User: The target is Phytocyanin domain-containing protein, from Liliopsida, and the binder is a nanobody. Residues are numbered sequentially along each chain.
Target sequence: MKKLILVVIWGTFLTGGQQRSAAVEHIVGNSTWTIPASNSYYNDWARNTTFLVGDDLVFKFETGFYDMIQVSREEYEGCRYENPYRSFVIGPAKITFREEGTFYYLCSFGNYCSLGMNFYVYVQA
Starting nanobody sequence: EVQLVESGGGLVQTGDSLRLSCAASGSFFSILMSAWFRQAPGKQRELVARVFKDGTTYYADFAKVRFTISRDTAKQTVYLQMSSLRPEDTAVYYCAVAKVGGIYWGQGTQVTVSS

This is the structural model for those sequences.
Amino acid sequence: MKKLILVVIWGTFLTGGQQRSAAVEHIVGNSTWTIPASNSYYNDWARNTTFLVGDDLVFKFETGFYDMIQVSREEYEGCRYENPYRSFVIGPAKITFREEGTFYYLCSFGNYCSLGMNFYVYVQA
Amino acid sequence: EVQLVESGGGLVQTGDSLRLSCAASGSFFSILMSAWFRQAPGKQRELVARVFKDGTTYYADFAKVRFTISRDTAKQTVYLQMSSLRPEDTAVYYCAVAKVGGIYWGQGTQVTVSS
């Protein structure tokens, strides 16, 4: 079983170019996808994580309790989901990043998005 | 933590009504969503209905007409009113709630509908 824990050592002076390792499976929030105790919990996690094209994002949740909706930036900022790019209602949910960019996620249930059940990621090539 | 105690299950006949109750220990204000699930022998557990803290509800297709979920905040209780029961409604019914930090399940109550 070859799982490389990707440790991004920014400032490594041995090589200049891009350092690529095996694709990483990111467990959102390092735990279950749920209503967080802190409004910033998921974005704090995302800002301390490096996401590359080819990596997976995994939302661990029980079907029927939560969903995961990928939305536009404008929808994300308003906790809206009228025109979702993707909707997952069966947990766990897994996506693979196929292109670089910024991607926005939220839960559509109740007021959970405004309680912090949201985040966005920067995905690099 | 929250503990959930279901009650109201039992043996009934086709066409009967039955009200399931789920009493929650601890603070009901921390419960953001309450739900009923069921699991028939040899089948996967399935959502029956859910109710959010603001009173908004959702029902599985099989439950839309015959079942009603509700909350009583004063009694810290979630109900499932089931009417026009059929043998295919025979299952263990589970209460579940979501709050900050997790999901909590009851132990289940058996509902058996005879012809």
């Amino acid at each position: 079983m070859k799982k490389l824990i990707l440790v991004v050592i920014w400032g490594t002076f041995l090589t200049g170019g891009q350092q690529r390792s095996a694709a990483v499976e990111h467990i959102v929030g390092n735990s279950t996808w749920t209503i967080p105790a802190s409004n910033s919990y998921y974005n704090d996690w995302a800002r301390n994580t490096t996401f590359l094209v080819g990596d997976d994002l995994v939302f661990k949740f029980e079907t029927g309790f939560y969903d995961m909706i990928q939305v536009s930036r404008e929808e994300y900022e308003g906790c809206r989901y009228e025109n979702p790019y993707r909707s997952f209602v069966i947990g766990p949910a897994k996506i693979t990043f196929r292109e670089e960019g910024t991607f926005y996620y939220l839960c559509s249930f109740g007021n959970y998005c405004s309680l912090g059940m949201n985040f966005y990621v920067y995905v690099q090539a | 933590e929250v503990q959930l105690v279901e009650s109201g299950g039992g043996l009934v006949q086709t066409g009967d009504s039955l009200r399931l109750s789920c009493a929650a220990s601890g603070s009901f204000f921390s419960i953001l969503m309450s739900a009923w699930f069921r699991q028939a022998p040899g089948k996967q557990r399935e959502l029956v209905a859910r109710v959010f803290k603001d009173g908004t509800t959702y029902y599985a297709d099989f439950a839309k007409v015959r079942f009603t979920i509700s909350r009583d905040t004063a009694k810290q209780t979630v109900y499932l009113q089931m009417s026009s029961l059929r043998p295919e409604d025979t299952a263990v019914y589970y209460c579940a709630v979501a709050k900050v930090g997790g999901i909590y399940w009851g132990q289940g109550t058996q509902v058996t509908v005879s012809s």
All structures and outcomes here are computed, not measured: they are predictions of binding, read from how a model scores the interface. What does F52Y do, in CDR2?

Reply: Predicted affinity decreases for this variant, so the parent sequence keeps Phe52. In the parent, Phe52 packs on target Phe109, Gly110 and Tyr112. With Tyr52 the model settles on no reliable pose, so its new contacts can't be read. The likely problem is the added hydroxyl, which brings polarity to a mostly greasy contact.

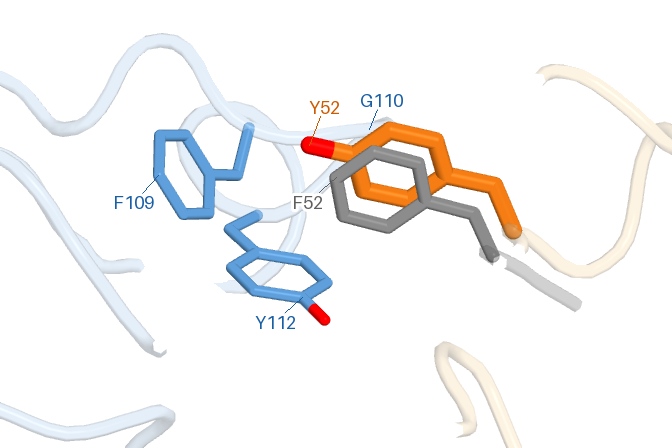
F52Y in close-up, with the old side chain in gray, the new one in orange and target residues Phe109, Gly110 and Tyr112 in blue. In every panel, a dashed line is a polar contact in that particular model; the text counts only contacts that most of the models share.

User: Next, three substitutions together: L32Y in CDR1, D54G in CDR2 and V100I in CDR3.

Reply: Predicted affinity increases, and all three join the parent sequence. Leu32 packs on target Ile35 and Tyr112; Tyr32 keeps both and adds Leu115. Val100 touches target Ile35 and Ala37, whereas Ile100 keeps only Ala37. Position 54 has no steady target contact before or after. The larger side chain at 32 may help through its extra contact, but the three changes aren't separated.

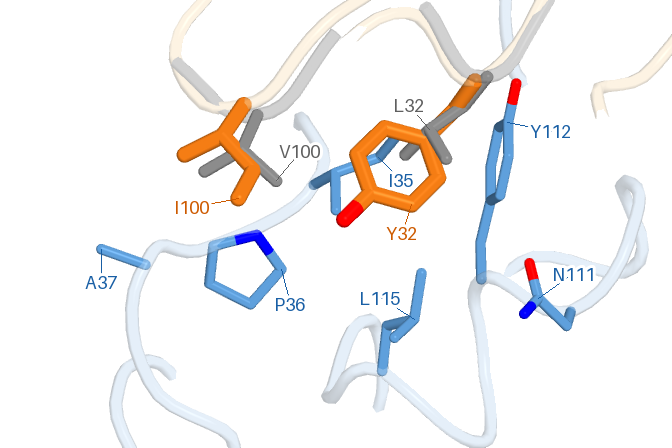
L32Y and V100I, drawn with target residues including Ile35, Ala37, Tyr112 and Leu115.

User: Does proline suit position 101 in CDR3, as G101P?

Reply: Predicted affinity drops sharply, and Gly101 stays. Its backbone forms a hydrogen bond with the backbone of target Ile35. The proline variant yields no dependable pose. Proline's rigid ring restricts the backbone, which probably disrupts that bond.

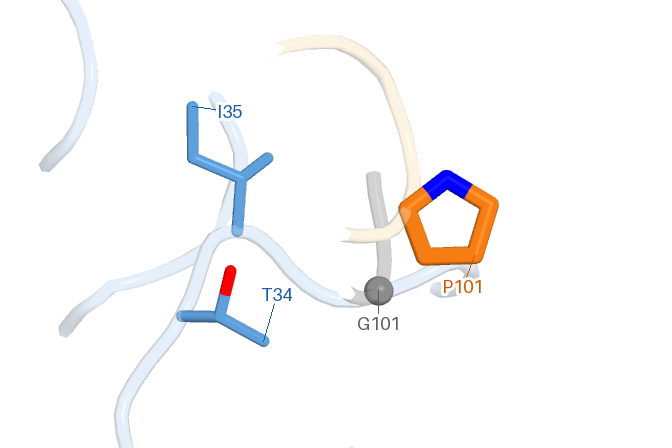
G101P beside target residues Thr34 and Ile35.

User: And R50F, in CDR2?

Reply: This one brings a large decrease in predicted affinity, so Arg50 remains. Arg50 packs on target Phe109 in the parent sequence, and the variant's placement is too uncertain to show what Phe50 would touch. Another aromatic ring near Phe109 might sound attractive, but the substitution also removes a positive charge, which may be what matters here.

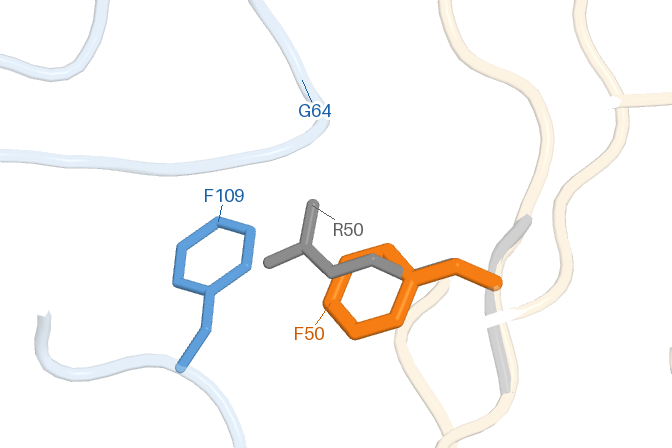
R50F laid onto the parent's pose, with target residues Gly64 and Phe109.

User: What about M33V in CDR1, R50K in CDR2 and A98E in CDR3, all at once?

Reply: Predicted affinity falls steeply, and none of the three is kept. In the parent, Met33 packs on target Phe65 and Phe109, Arg50 on Phe109, and Ala98 on Phe65. No trustworthy pose emerges for the variant. Glu98 would place a negative charge beside a greasy ring, a plausible source of trouble, but the loss can't be assigned to any one substitution.

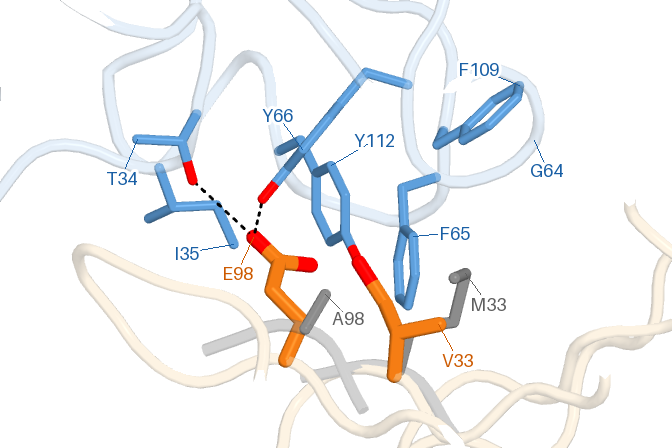
M33V and A98E, with target residues including Ile35, Phe65, Phe109 and Tyr112.

User: Back to position 50 alone: R50E?

Reply: Again there is a large decrease in predicted affinity, and Arg50 stays. The parent's contact with target Phe109 has no readable replacement, because the pose is unreliable. Glutamate reverses the charge where phenylalanine merely removed it. Both results fit the idea that a positive side chain is favored here.

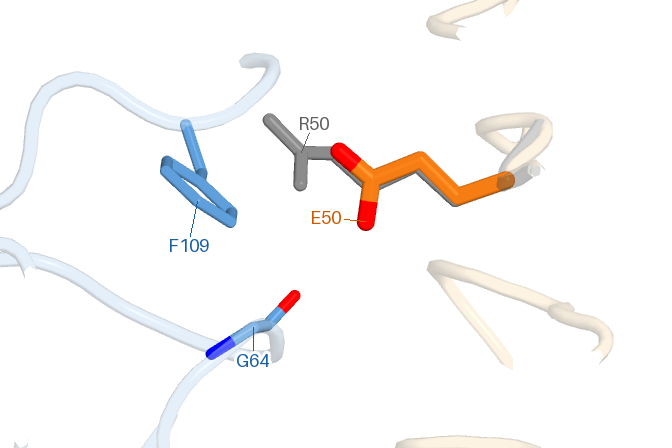
R50E laid onto the parent's pose, with target residues Gly64 and Phe109.

User: I103F, in CDR3?

Reply: Predicted affinity decreases, so Ile103 is retained. Ile103 packs on target Glu62, Phe65 and Tyr66; Phe103 keeps the first two but loses Tyr66. The bulkier aromatic side chain evidently gains no new partner, and the lost contact may contribute to the decline.

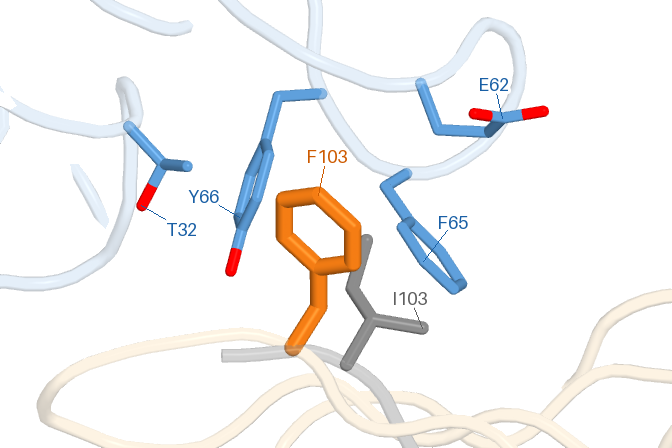
I103F, with target residues including Glu62, Phe65 and Tyr66.

User: Now Y32Q, in CDR1.

Reply: Predicted affinity increases, and Gln32 replaces Tyr32 in the parent sequence. Both side chains pack on target Ile35, Tyr112 and Leu115, so the contacts don't explain the gain. They show only that a smaller, polar, uncharged side chain can cover the same three residues without an aromatic ring.

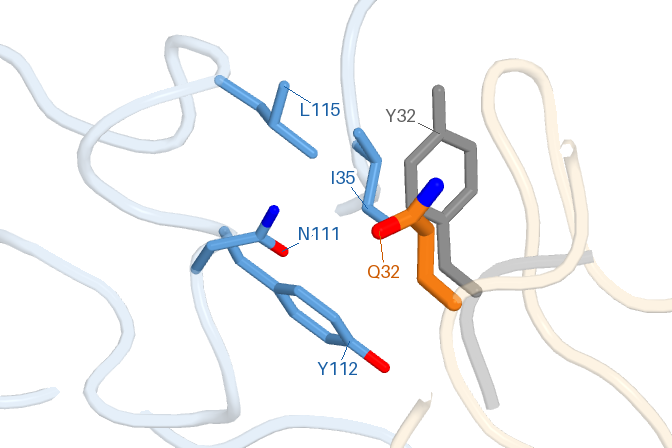
Y32Q, with target residues Ile35, Asn111, Tyr112 and Leu115.

User: A98V, in CDR3?

Reply: The prediction improves: affinity increases, and Val98 is carried forward. Ala98 makes only slight contact with target Phe65, Tyr66 and Tyr112, while Val98 packs on all three and on Ile35. Its larger greasy side chain probably fills this hydrophobic patch better. Elsewhere, Gln32 gains a hydrogen bond to target Asn111, Phe52 packs on Tyr112, and the backbone of Gly102 bonds to Thr34. Ile100 loses its contact with Ile35.

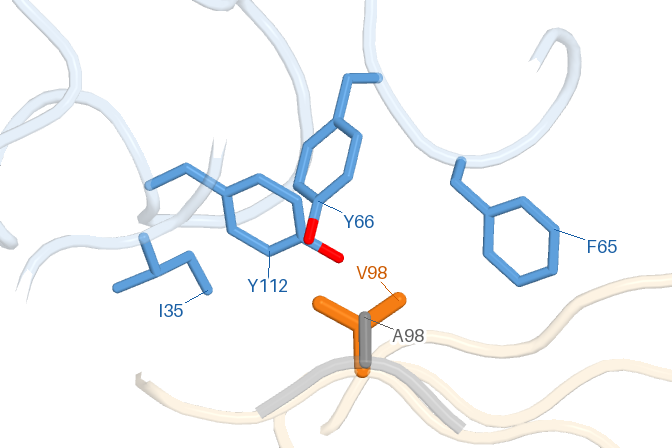
A98V, with target residues Ile35, Phe65, Tyr66 and Tyr112.

User: With Val98 in place, how does I103F fare?

Reply: Predicted affinity is essentially unchanged, and the parent sequence keeps Ile103. Phe103 swaps a contact with target Tyr66 for one with Glu62, while still packing on Phe65. Ile100 trades Ala37 for Ile35, and Arg50 loses its hydrogen bond to the backbone of Gly64. These gains and losses may roughly cancel, though the contacts don't settle why the substitution is better tolerated in this background.

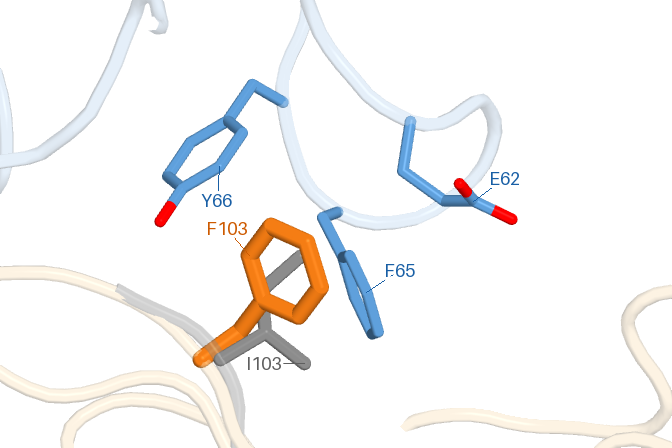
I103F in the Val98 background, with target residues Glu62, Phe65 and Tyr66.

User: Three CDR3 substitutions: I100V, G102R and I103L?

Reply: Predicted affinity decreases greatly, and all three are dropped. The parent has Ile100 on target Ala37, a hydrogen bond from the backbone of Gly102 to Thr34, and Ile103 on Phe65 and Tyr66. The variant has no well-defined pose. Arg102 is the most drastic change, adding bulk and charge where glycine has no side chain, but nothing here isolates its effect.

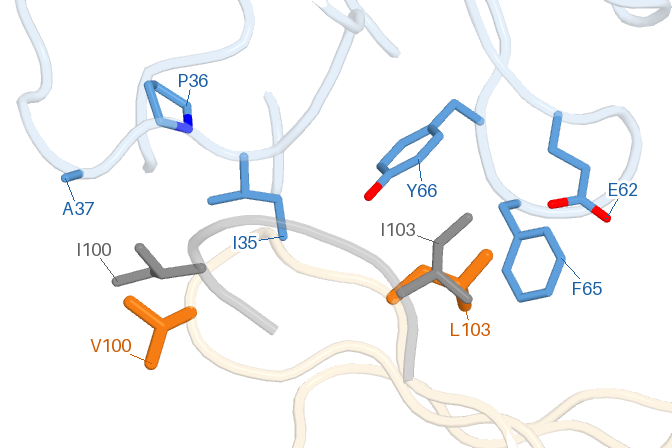
I100V and I103L laid onto the parent's pose, with target residues including Ile35, Ala37, Phe65 and Tyr66.

User: Y58D in CDR2 with I103S in CDR3?

Reply: Predicted affinity increases, and both enter the parent sequence. Position 58 has no steady target contact either way. Ser103 keeps target Phe65 but gives up Tyr66. Phe37 gains Gly64 and Ile100 exchanges Ala37 for Ile35, while Phe52 loses Gly110 and Gly102 loses its bond to Thr34. The contacts don't account for the gain, and the pair can't be credited separately.

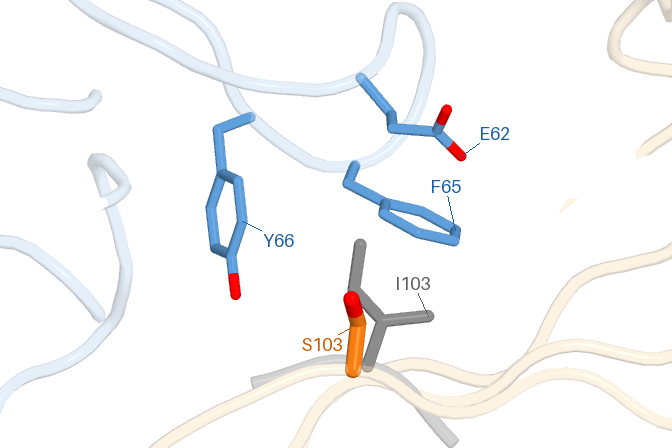
I103S, with target residues Glu62, Phe65 and Tyr66.

User: From there, S103F?

Reply: No real change in predicted affinity, so Ser103 stays. Phe103 packs on target Glu62 as well as Phe65, but Val98 loses Ile35. The added contact may simply be offset by the lost one; aromatic bulk at 103 again brings no predicted benefit.

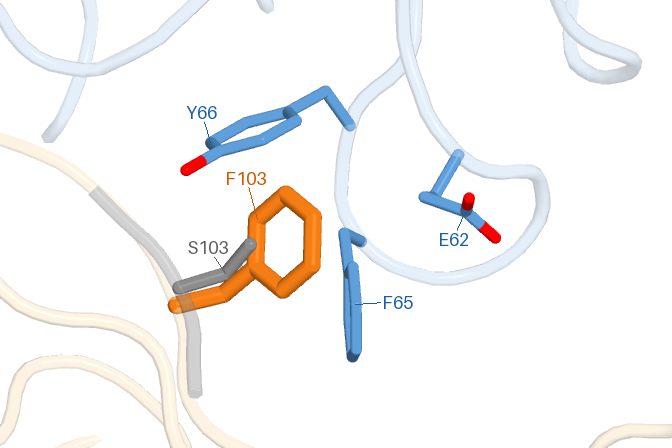
S103F, with target residues Glu62, Phe65 and Tyr66.

User: R50K and F52I in CDR2, plus I100N in CDR3?

Reply: A steep decrease in predicted affinity follows, and the parent sequence is untouched. There, the side chain of Arg50 hydrogen-bonds to the backbone of target Gly64 and packs on Phe109, Phe52 packs on Phe109, and Ile100 packs on Ile35. The variant's pose is unresolved. Asn100 puts a polar group where a greasy one meets Ile35, a likely handicap, but the three effects remain entangled.

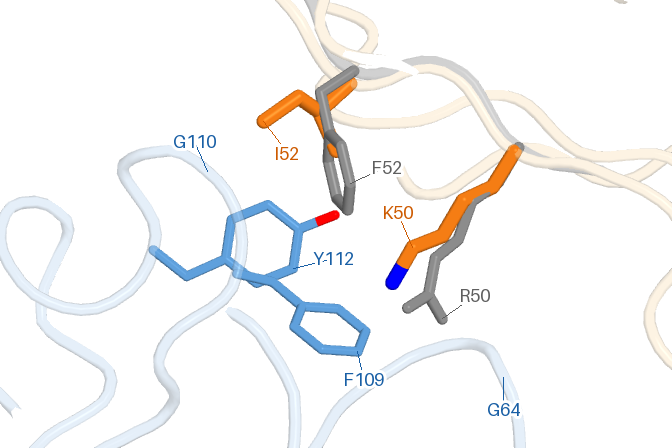
R50K and F52I laid onto the parent's pose, with target residues Gly64, Phe109, Gly110 and Tyr112.

User: G101M, in CDR3?

Reply: Predicted affinity stays about level, and Gly101 is kept. Met101 preserves the backbone-to-backbone hydrogen bond with target Ile35 and also packs on Ala37. In exchange, Gln32 loses Leu115 and Val98 loses Ile35, which may cancel the benefit. Unlike proline, methionine leaves the backbone flexible enough to keep the bond.

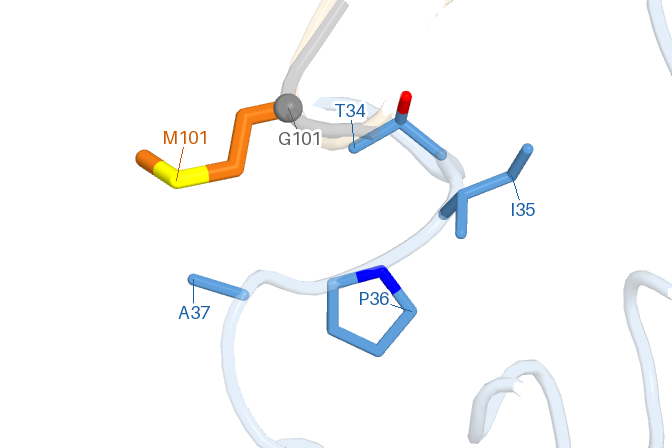
G101M, with target residues Thr34, Ile35, Pro36 and Ala37.

User: F52L in CDR2 with V98R and I100L in CDR3?

Reply: Predicted affinity plunges, and none of these substitutions is adopted. In the parent, Phe52 packs on target Phe109, Val98 on Ile35, Phe65, Tyr66 and Tyr112, and Ile100 on Ile35. The model finds no convincing arrangement for the variant. Arg98 would bring charge into the greasy patch that valine fills, a probable but unisolated cause.

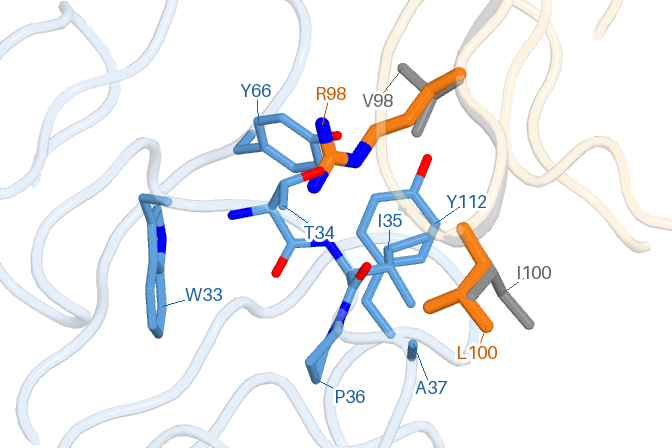
V98R and I100L laid onto the parent's pose, with target residues including Ile35, Ala37, Tyr66 and Tyr112.

User: M33L in CDR1 and F52L in CDR2?

Reply: Predicted affinity decreases by a large margin, so Met33 and Phe52 both stay. Yet Leu33 keeps target Phe65 and adds Phe109, and Leu52 still packs on Phe109. Arg45 even gains a salt bridge with Glu62, while Gln32 loses Leu115 and Val98 loses Ile35. The contacts don't explain so large a drop. Losing the aromatic ring at 52 may matter, but the two substitutions aren't separated.

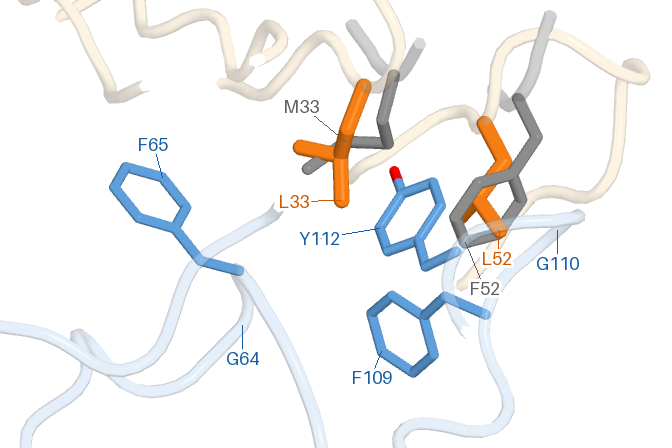
M33L and F52L, with target residues including Phe65, Phe109 and Tyr112.

User: And S103R, in CDR3?

Reply: Predicted affinity increases, and Arg103 joins the parent sequence. Ser103 packs on target Phe65; Arg103 keeps that contact and adds a salt bridge with Glu62. The opposite charges offer a natural reason for the gain. Ile100 also picks up Ala37, and the backbone of Gly102 regains its hydrogen bond to Thr34.

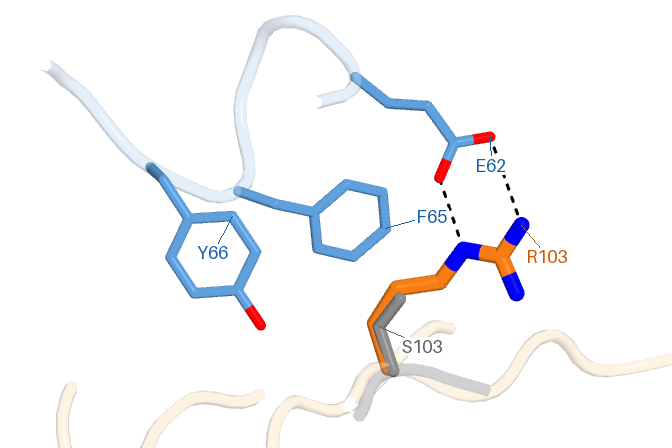
S103R, with target residues Glu62, Phe65 and Tyr66.

User: Which design ends up best, and how does it compare with the start?

Reply: The best is this last variant, with a large increase in predicted affinity over the starting nanobody. It carries L32Q, D54G, Y58D, A98V, V100I and I103R.
Final nanobody sequence: EVQLVESGGGLVQTGDSLRLSCAASGSFFSIQMSAWFRQAPGKQRELVARVFKGGTTDYADFAKVRFTISRDTAKQTVYLQMSSLRPEDTAVYYCAVVKIGGRYWGQGTQVTVSS

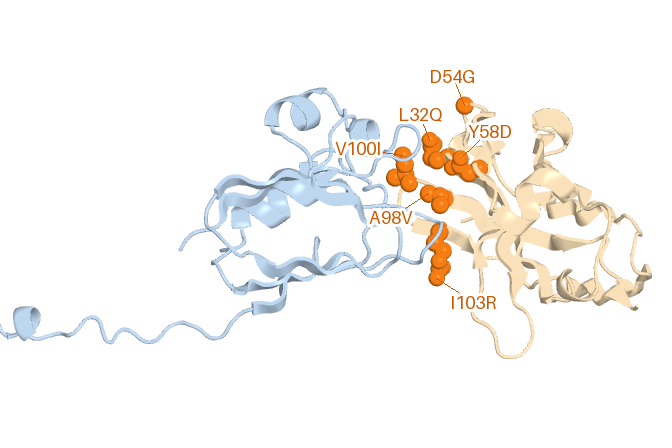
The whole final complex, with the target in pale blue, the nanobody in pale orange and the side chains that differ from the start as orange spheres.

User: So what does this target want from a binder?

Reply: The predictions favor greasy side chains over the patch formed by target Ile35, Phe65, Phe109 and Tyr112, with positive charge placed at selected spots around it.

In CDR2, keep Arg50: phenylalanine and glutamate each cost a great deal alone, while lysine appears only in failing combinations. Keep Phe52 too, since even tyrosine lowers the prediction; leucine and isoleucine were tried only alongside other changes.

In CDR3, valine suits position 98, where compact greasy bulk beats alanine; charged residues there appear only in combinations that do badly. Isoleucine at 100 is a reasonable choice, though never tested alone. Position 101 needs its backbone bond to Ile35: glycine and methionine keep it, and proline is to be avoided. At 103, arginine can pair with Glu62, while phenylalanine never helps.

In CDR1, glutamine is favored over tyrosine at 32, for reasons the contacts don't reveal. Met33 is best left alone, though its replacements were never isolated. Framework Phe37 and Trp105, both unchanged throughout, also pack on Phe65. D54G and Y58D came with other gains and touch nothing steadily, so their value stays open, as does whether any of these designs really binds.